The target is the ricin B lectin domain-containing protein from Rhizophagus.

Target sequence: MKFNTLLLLLTTLTAVALSQRLGQTIIHLLDQDLYWGLNDTDVVLYPGGVRPAIWTRIPFHDGTSINIDGKSVQYNGDSKPLTIEEPNGSLAQRWIFEDGPEGSFLICSREDINECATAFEEPSGWPKWAVKAENRTYSHLQLWKMYGIPL

Starting binder: NREVILELFNVLPILKYAFSFFRNQGFDEEEIEKEILKGLKKLVKFIGKKYGLSEEKTEKIYNFLKRQIREFRKNNKADQYDVADFLREELQ

The predicted pose of the binder on its target:
Amino acid sequence: MKFNTLLLLLTTLTAVALSQRLGQTIIHLLDQDLYWGLNDTDVVLYPGGVRPAIWTRIPFHDGTSINIDGKSVQYNGDSKPLTIEEPNGSLAQRWIFEDGPEGSFLICSREDINECATAFEEPSGWPKWAVKAENRTYSHLQLWKMYGIPL
Amino acid sequence: NREVILELFNVLPILKYAFSFFRNQGFDEEEIEKEILKGLKKLVKFIGKKYGLSEEKTEKIYNFLKRQIREFRKNNKADQYDVADFLREELQ
């Protein structure tokens, strides 16, 4: 079956345009040396001694996807862990970055704008920190910094 | 030459997203790869021309990124730190 040439041309042109506005970043808590990473499909936090994962933000008209290895960060409901999933273009895979103090951001779901990425310290086990969606409170556990990769 | 490195560094993640998106829609992986590699070649050639890279260097960069797409498809092992290392070595 032949792939639609118009769709690929649009994808290629989007890739060129997005590369001029693409944010490849590491993501860490404002006040703690804890960085977004992966445990299987779960978004978790690792301390600064671990080489941080590089996340790619791709803007769309209805929000921004946050991606790694061709998969997108997904909102799964209140108090649920964030996961990476196959990209499907849904609002659950779209995020809004709201300005916070000290150059930080809240990272909130386009599917439910009151639900924001929040650090959770697990009582035991490894990894020690999860990232879950919770109601916006501006807690320091919901305030993220994004740092560009020096090349 | 940090700008050319940054532009090329940004290419692969977008193409991985596009591949996965179309695979998830049910398109044939071989056909997706063919179209992605055509787009990659055009994009690398465009960036190479923009920054005055030789044809030889442009081809070397294309072949490296093509290999990364093929490895991604097979086992999802492509590492953006390896891409950064390659680009620094080739373009510094």

All structures and outcomes here are computed predictions, not laboratory measurements.

## Trial 1: positions 13 and 27

Problem: Does P13F+F27L gain or lose predicted affinity against the starting binder?

Solution: It loses affinity, so the start remains the parent sequence. Binder Phe13 rests on target Thr56 as proline did, while Leu27 gives up phenylalanine's contact with target Phe3. Target Gln24 loses its hydrogen bonds to binder Gln80 and the Phe9 backbone, perhaps because the bulky new ring shifts the fit.

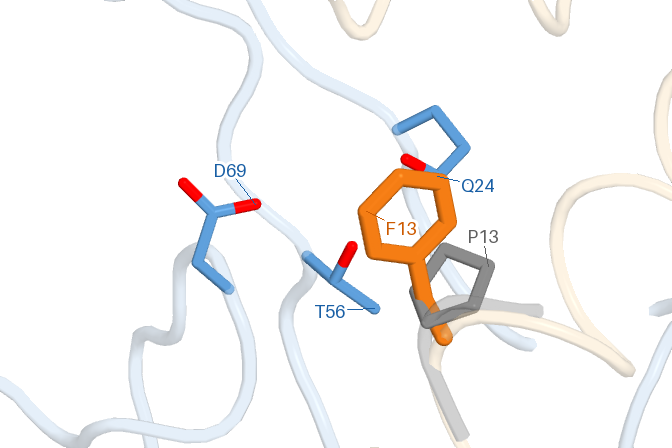
P13F near target Gln24, Thr56 and Asp69, with the old side chain gray, the new one orange and target residues blue. The close-ups each come from a single predicted structure, whose polar contacts are dashed; the text follows the consensus of the predictions, so the two can differ.

## Trial 2: positions 24 and 81

Problem: Would you keep N24Q+Y81K or drop it?

Solution: Drop it; predicted binding suffers badly, and no reliable complex emerges. In the parent, binder Asn24 hydrogen-bonds to the target's Pro87 backbone, while Tyr81 lies against target Arg51 and Ile54 and bonds to the Pro52 backbone. Lysine would put a positive charge beside that arginine, a plausible liability.

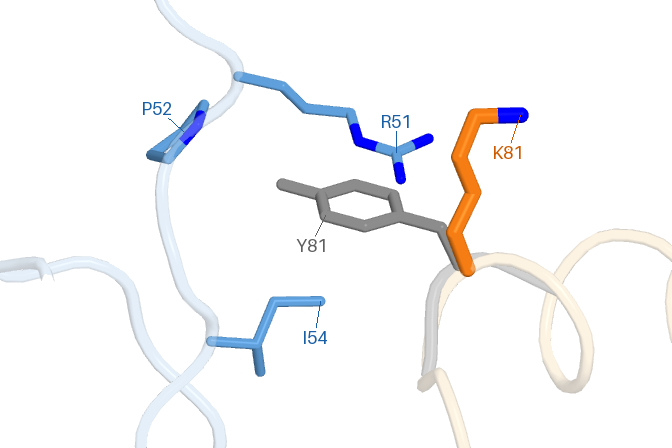
Y81K laid onto the earlier design's pose, beside target Arg51, Pro52 and Ile54.

## Trial 3: positions 9 and 35

Problem: Briefly: F9Q+E35M and predicted binding?

Solution: It impairs it severely, leaving the binder's placement uncertain. Binder Phe9 normally covers target Gln24, Ile149 and Leu151, and Glu35 touches target Leu8. Polar glutamine probably replaces the ring poorly on that largely hydrophobic patch, though methionine may share the blame.

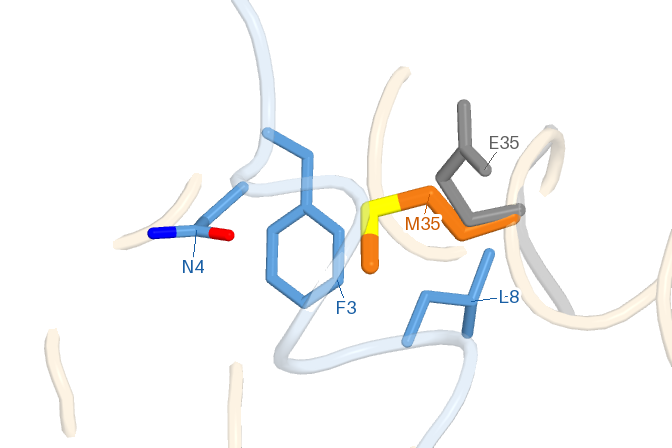
E35M superimposed on the earlier design's pose, near target Phe3, Asn4 and Leu8.

## Trial 4: positions 6 and 46

Problem: Is L6Y+F46R a predicted upgrade over the parent sequence?

Solution: Yes, and it becomes the new parent. Binder Tyr6 sits against target Leu151 as leucine did, and neither residue at binder position 46 holds a lasting target contact. Binder Phe27 now meets target Lys2, and Phe72 meets target Gly70. These small shifts do not reveal which edit helps.

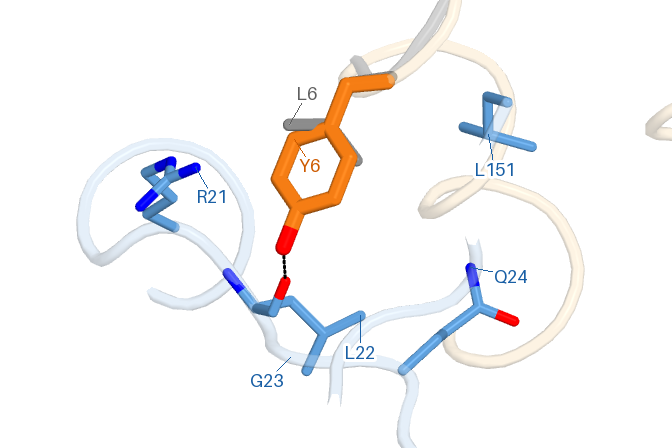
L6Y with target Arg21, Leu22, Gly23, Gln24 and Leu151.

## Trial 5: positions 2 and 81

Problem: Could you tell me whether R2M+Y81S gains or loses predicted affinity?

Solution: It loses a great deal. Binder Met2 still touches target Leu151 but lacks arginine's hydrogen bond to its backbone. Ser81 appears too short to replace tyrosine, and the contacts with target Arg51, Pro52 and Ile54 disappear.

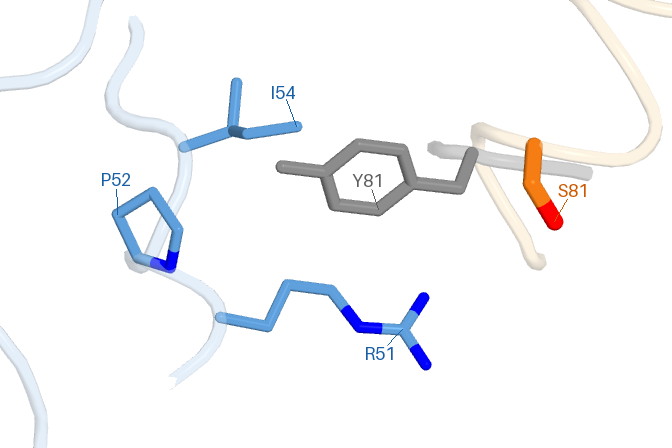
Y81S beside target Arg51, Pro52 and Ile54.

## Trial 6: positions 35 and 81

Problem: Should E35P+Y81K be kept or dropped?

Solution: Drop it; modelled binding is far weaker. Binder Lys81 reaches target Arg51 but abandons Ile54 and the Pro52 hydrogen bond. At binder position 35, proline trades target Phe3 for Met1, Leu6 and Leu9, but may also distort the binder's second helix.

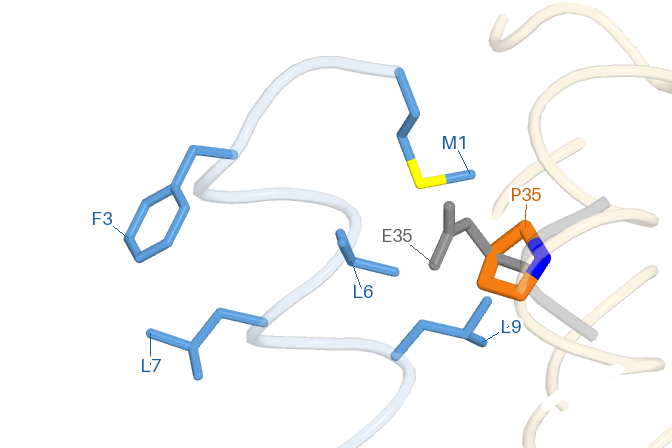
E35P with target Met1, Phe3, Leu6, Leu7 and Leu9.

## Trial 7: positions 5 and 80

Problem: In short, what does I5V+Q80L do to predicted binding?

Solution: It impairs it. Binder Val5 preserves isoleucine's contact with target Leu151. Leu80 settles against target Ile54 but cannot form glutamine's hydrogen bond to target Gln24, and the binder's Phe9 backbone loses its bond there too. Those polar links seem the likelier loss.

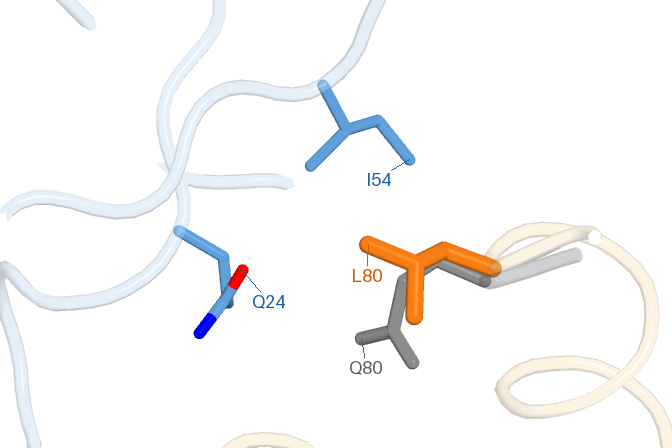
Q80L beside target Gln24 and Ile54.

## Trial 8: positions 9 and 22

Problem: Is F9Y+F22W an upgrade for modelled binding?

Solution: No, it is a sideways move, and the parent stays. Binder Tyr9 retains phenylalanine's contacts with target Gln24 and Leu151, suggesting either ring serves. Trp22 spreads from target Leu6 onto Thr5 and Leu9, with no net benefit for the pair.

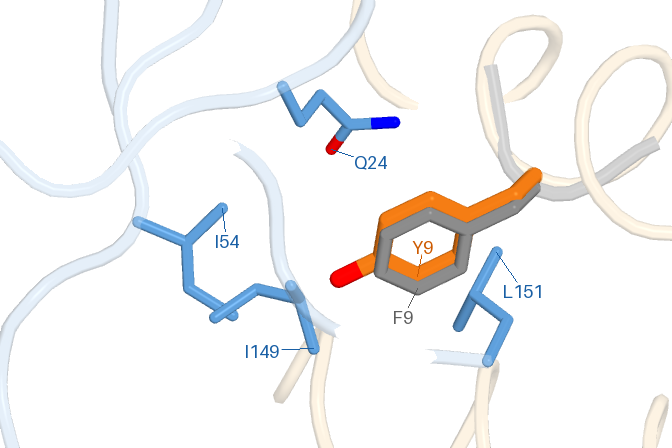
F9Y with target Gln24, Ile54, Ile149 and Leu151.

## Trial 9: positions 2 and 27

Problem: Does R2K+F27M gain or lose computed affinity?

Solution: Neither, so the parent is unchanged. Binder Lys2 only grazes target Leu151, without arginine's backbone hydrogen bond, and Met27 touches target Leu6 where phenylalanine touched Lys2. The arginine bond thus looks dispensable, pointing to Y81S as the main cost in trial 5.

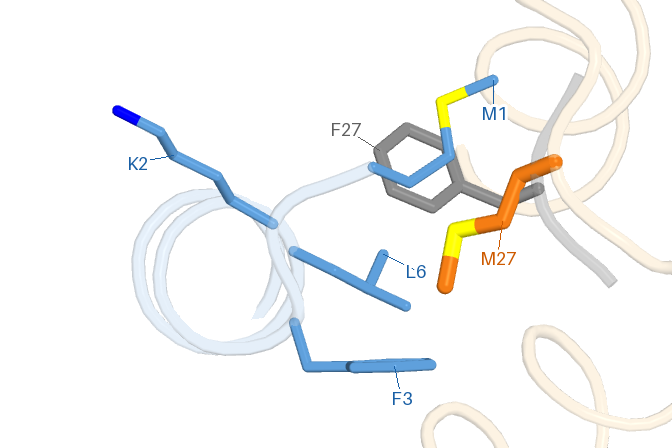
F27M near target Met1, Lys2, Phe3 and Leu6.

## Trial 10: positions 22 and 81

Problem: Would you keep F22A+Y81W or drop it?

Solution: Keep it; predicted binding improves, making this the parent sequence. Binder Trp81 retains tyrosine's contacts with target Arg51, Pro52 and Ile54, and its broader ring also reaches Ile149. Binder Asp85 gains a salt bridge to target Arg51, and Gln80 meets target Ile54. Ala22 merely brushes target Leu6, where phenylalanine rested. Tryptophan is the more apparent explanation, but neither edit is tested alone.

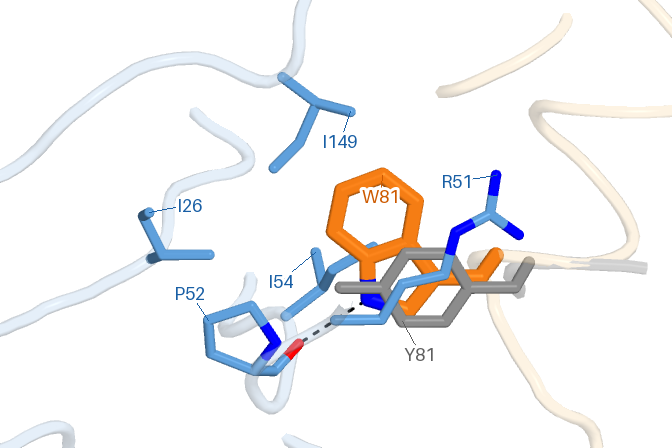
Y81W with target Ile26, Arg51, Pro52, Ile54 and Ile149.

## Trial 11: positions 9 and 13

Problem: Briefly: F9I+P13A and expected binding?

Solution: It impairs it. Binder Ala13 still touches target Thr56, but Ile9 loses target Ile149 and Leu151. Target Gln24 also loses its hydrogen bonds to binder Gln80 and the backbone at position 9. A branched side chain apparently cannot span the ring's patch.

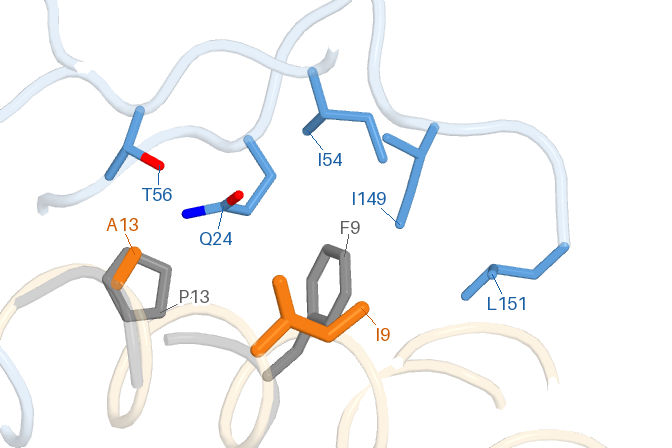
F9I+P13A with target Gln24, Ile54, Thr56, Ile149 and Leu151.

## Trial 12: positions 16 and 27

Problem: Is K16P+F27V a predicted upgrade on the parent?

Solution: No, it is a steep downgrade. Binder Val27 touches target Met1 instead of Lys2 and Thr5. Position 16 has little target contact either way, but proline may bend the binder's first helix. Consistent with that, binder Asn10 loses target Leu22 and Gln24, and Asn24 loses target Glu86.

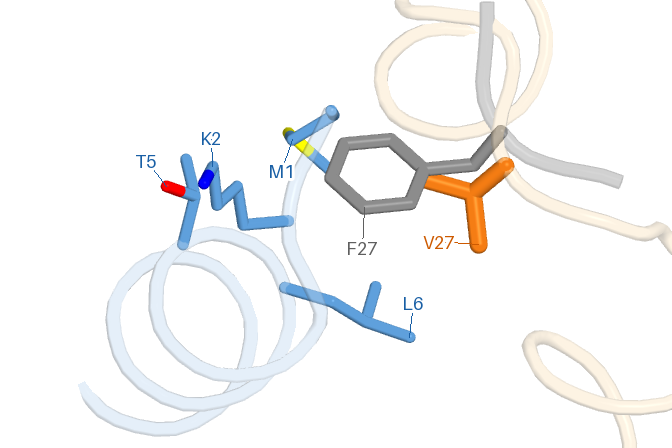
F27V near target Met1, Lys2, Thr5 and Leu6.

## Trial 13: positions 18 and 78

Problem: Would you say A18V+A78G gains or loses predicted affinity?

Solution: Neither, and the parent stands. Binder Val18 presses on target Leu9 and Leu10, which alanine only skimmed, while Gly78 remains marginal at target Asp69. Extra hydrophobic contact with this target helix seems to offer little.

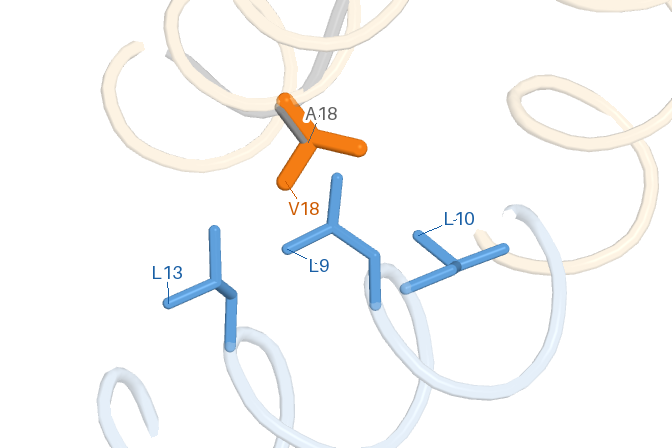
A18V beside target Leu9, Leu10 and Leu13.

## Trial 14: positions 9 and 35

Problem: Keep F9V+E35K, or drop it?

Solution: Drop it; predicted binding falls sharply. Binder Val9 holds target Gln24 but misses Ile149 and Leu151, and Tyr6 loses the parent's hydrogen bond to the target's Ile149 backbone. Binder position 35 reverses charge and moves from target Leu6 to Phe3. The missing ring is again a likely cause, though lysine may contribute.

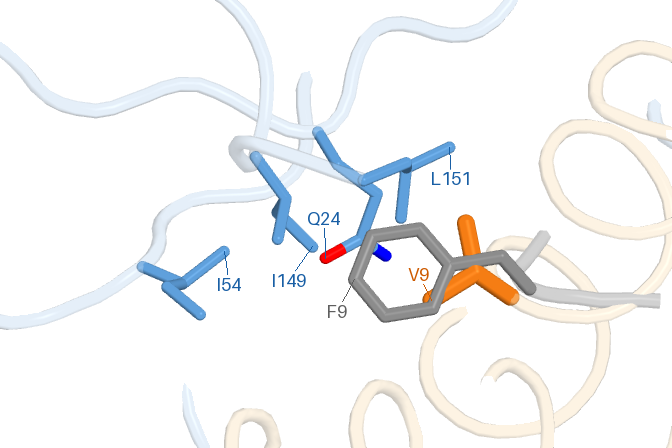
F9V with target Gln24, Ile54, Ile149 and Leu151.

## Trial 15: positions 20 and 22

Problem: In brief, how does S20H+A22I affect modelled binding?

Solution: It impairs it. Binder His20 swaps serine's hydrogen bond to the target's Gly70 backbone for bonds to Glu86 and the Asp69 backbone. Ile22 lies more firmly than alanine on target Leu6 and Leu9, and adds Leu10. Binder Phe72 loses target Gly70, so crowding is possible, but the contacts give no clear explanation.

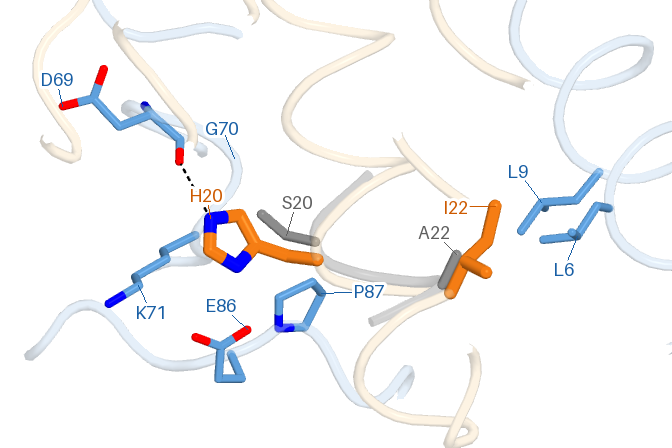
S20H+A22I with target Leu6, Leu9, Asp69, Gly70, Lys71, Glu86 and Pro87.

## Trial 16: positions 7 and 17

Problem: Is E7Y+Y17I an upgrade for predicted binding?

Solution: No, it is a large downgrade. Binder Tyr7 forfeits glutamate's hydrogen bond to target Gln20. Ile17 keeps target Ile58 and Asn67 and adds Gly70, but loses Leu13, Phe60 and Pro87, probably lacking tyrosine's reach. The salt bridge from binder Arg23 to target Glu86 also goes.

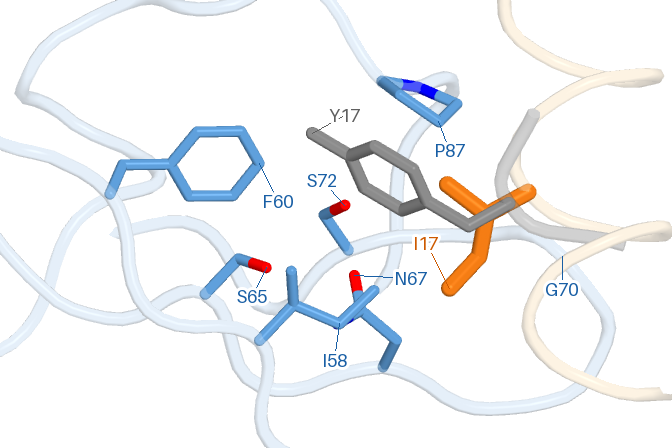
Y17I with target Ile58, Phe60, Ser65, Asn67, Gly70, Ser72 and Pro87.

## Trial 17: positions 20 and 80

Problem: Does S20T+Q80L gain or lose predicted affinity against the parent?

Solution: It loses affinity. Binder Thr20 reproduces serine's contacts with target Gly70 and Pro87. Leu80 keeps target Ile54, but target Gln24 loses its hydrogen bonds to this side chain and to the binder's Phe9 backbone. The echo of trial 7 implicates leucine.

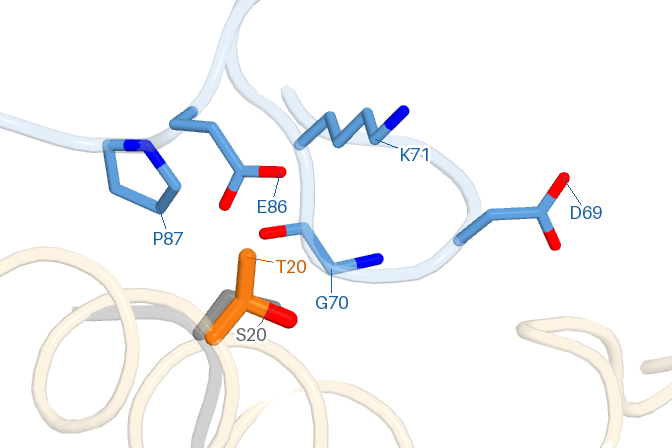
S20T beside target Asp69, Gly70, Lys71, Glu86 and Pro87.

## The overall design

The best predicted binder comes from trial 10 and carries L6Y+F22A+F46R+Y81W.

Final binder: NREVIYELFNVLPILKYAFSFARNQGFDEEEIEKEILKGLKKLVKRIGKKYGLSEEKTEKIYNFLKRQIREFRKNNKADQWDVADFLREELQ

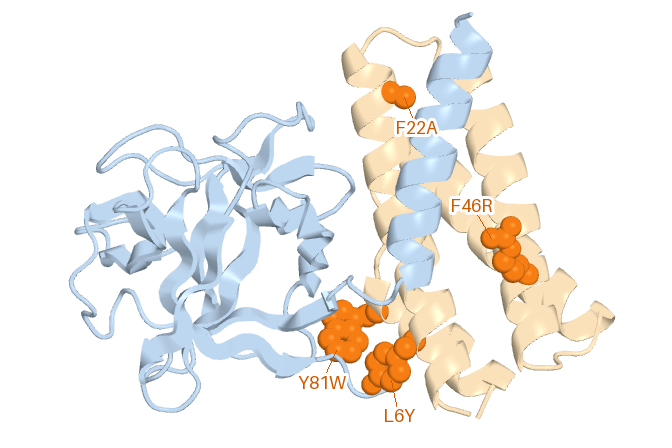
The final complex, with the target pale blue, the binder pale orange and side chains that differ from the start as orange spheres.

## What this target wants

The predictions favor aromatic rings at three binder positions: phenylalanine or tyrosine at 9, over target Gln24 and Leu151; tyrosine at 17, against target Ile58, Phe60 and Pro87; and tryptophan at 81, spanning target Arg51, Ile54 and Ile149. Because all edits come in pairs, these preferences are inferences.

Around the rings, they favor polar partners: binder Gln80 and Asn10 for target Gln24, a small Ser20 for the target's Gly70 backbone, and Arg23 and Asp85 for salt bridges to target Glu86 and Arg51. Binder Tyr6, Ala22 and Arg46 belong to the improving pairs, though their separate contributions are unknown.

The predictions discourage non-aromatic replacements at binder positions 9, 17 and 81, leucine at 80, and new prolines within helices. Adding hydrophobic contact with the target's N-terminal helix brings no evident predicted gain.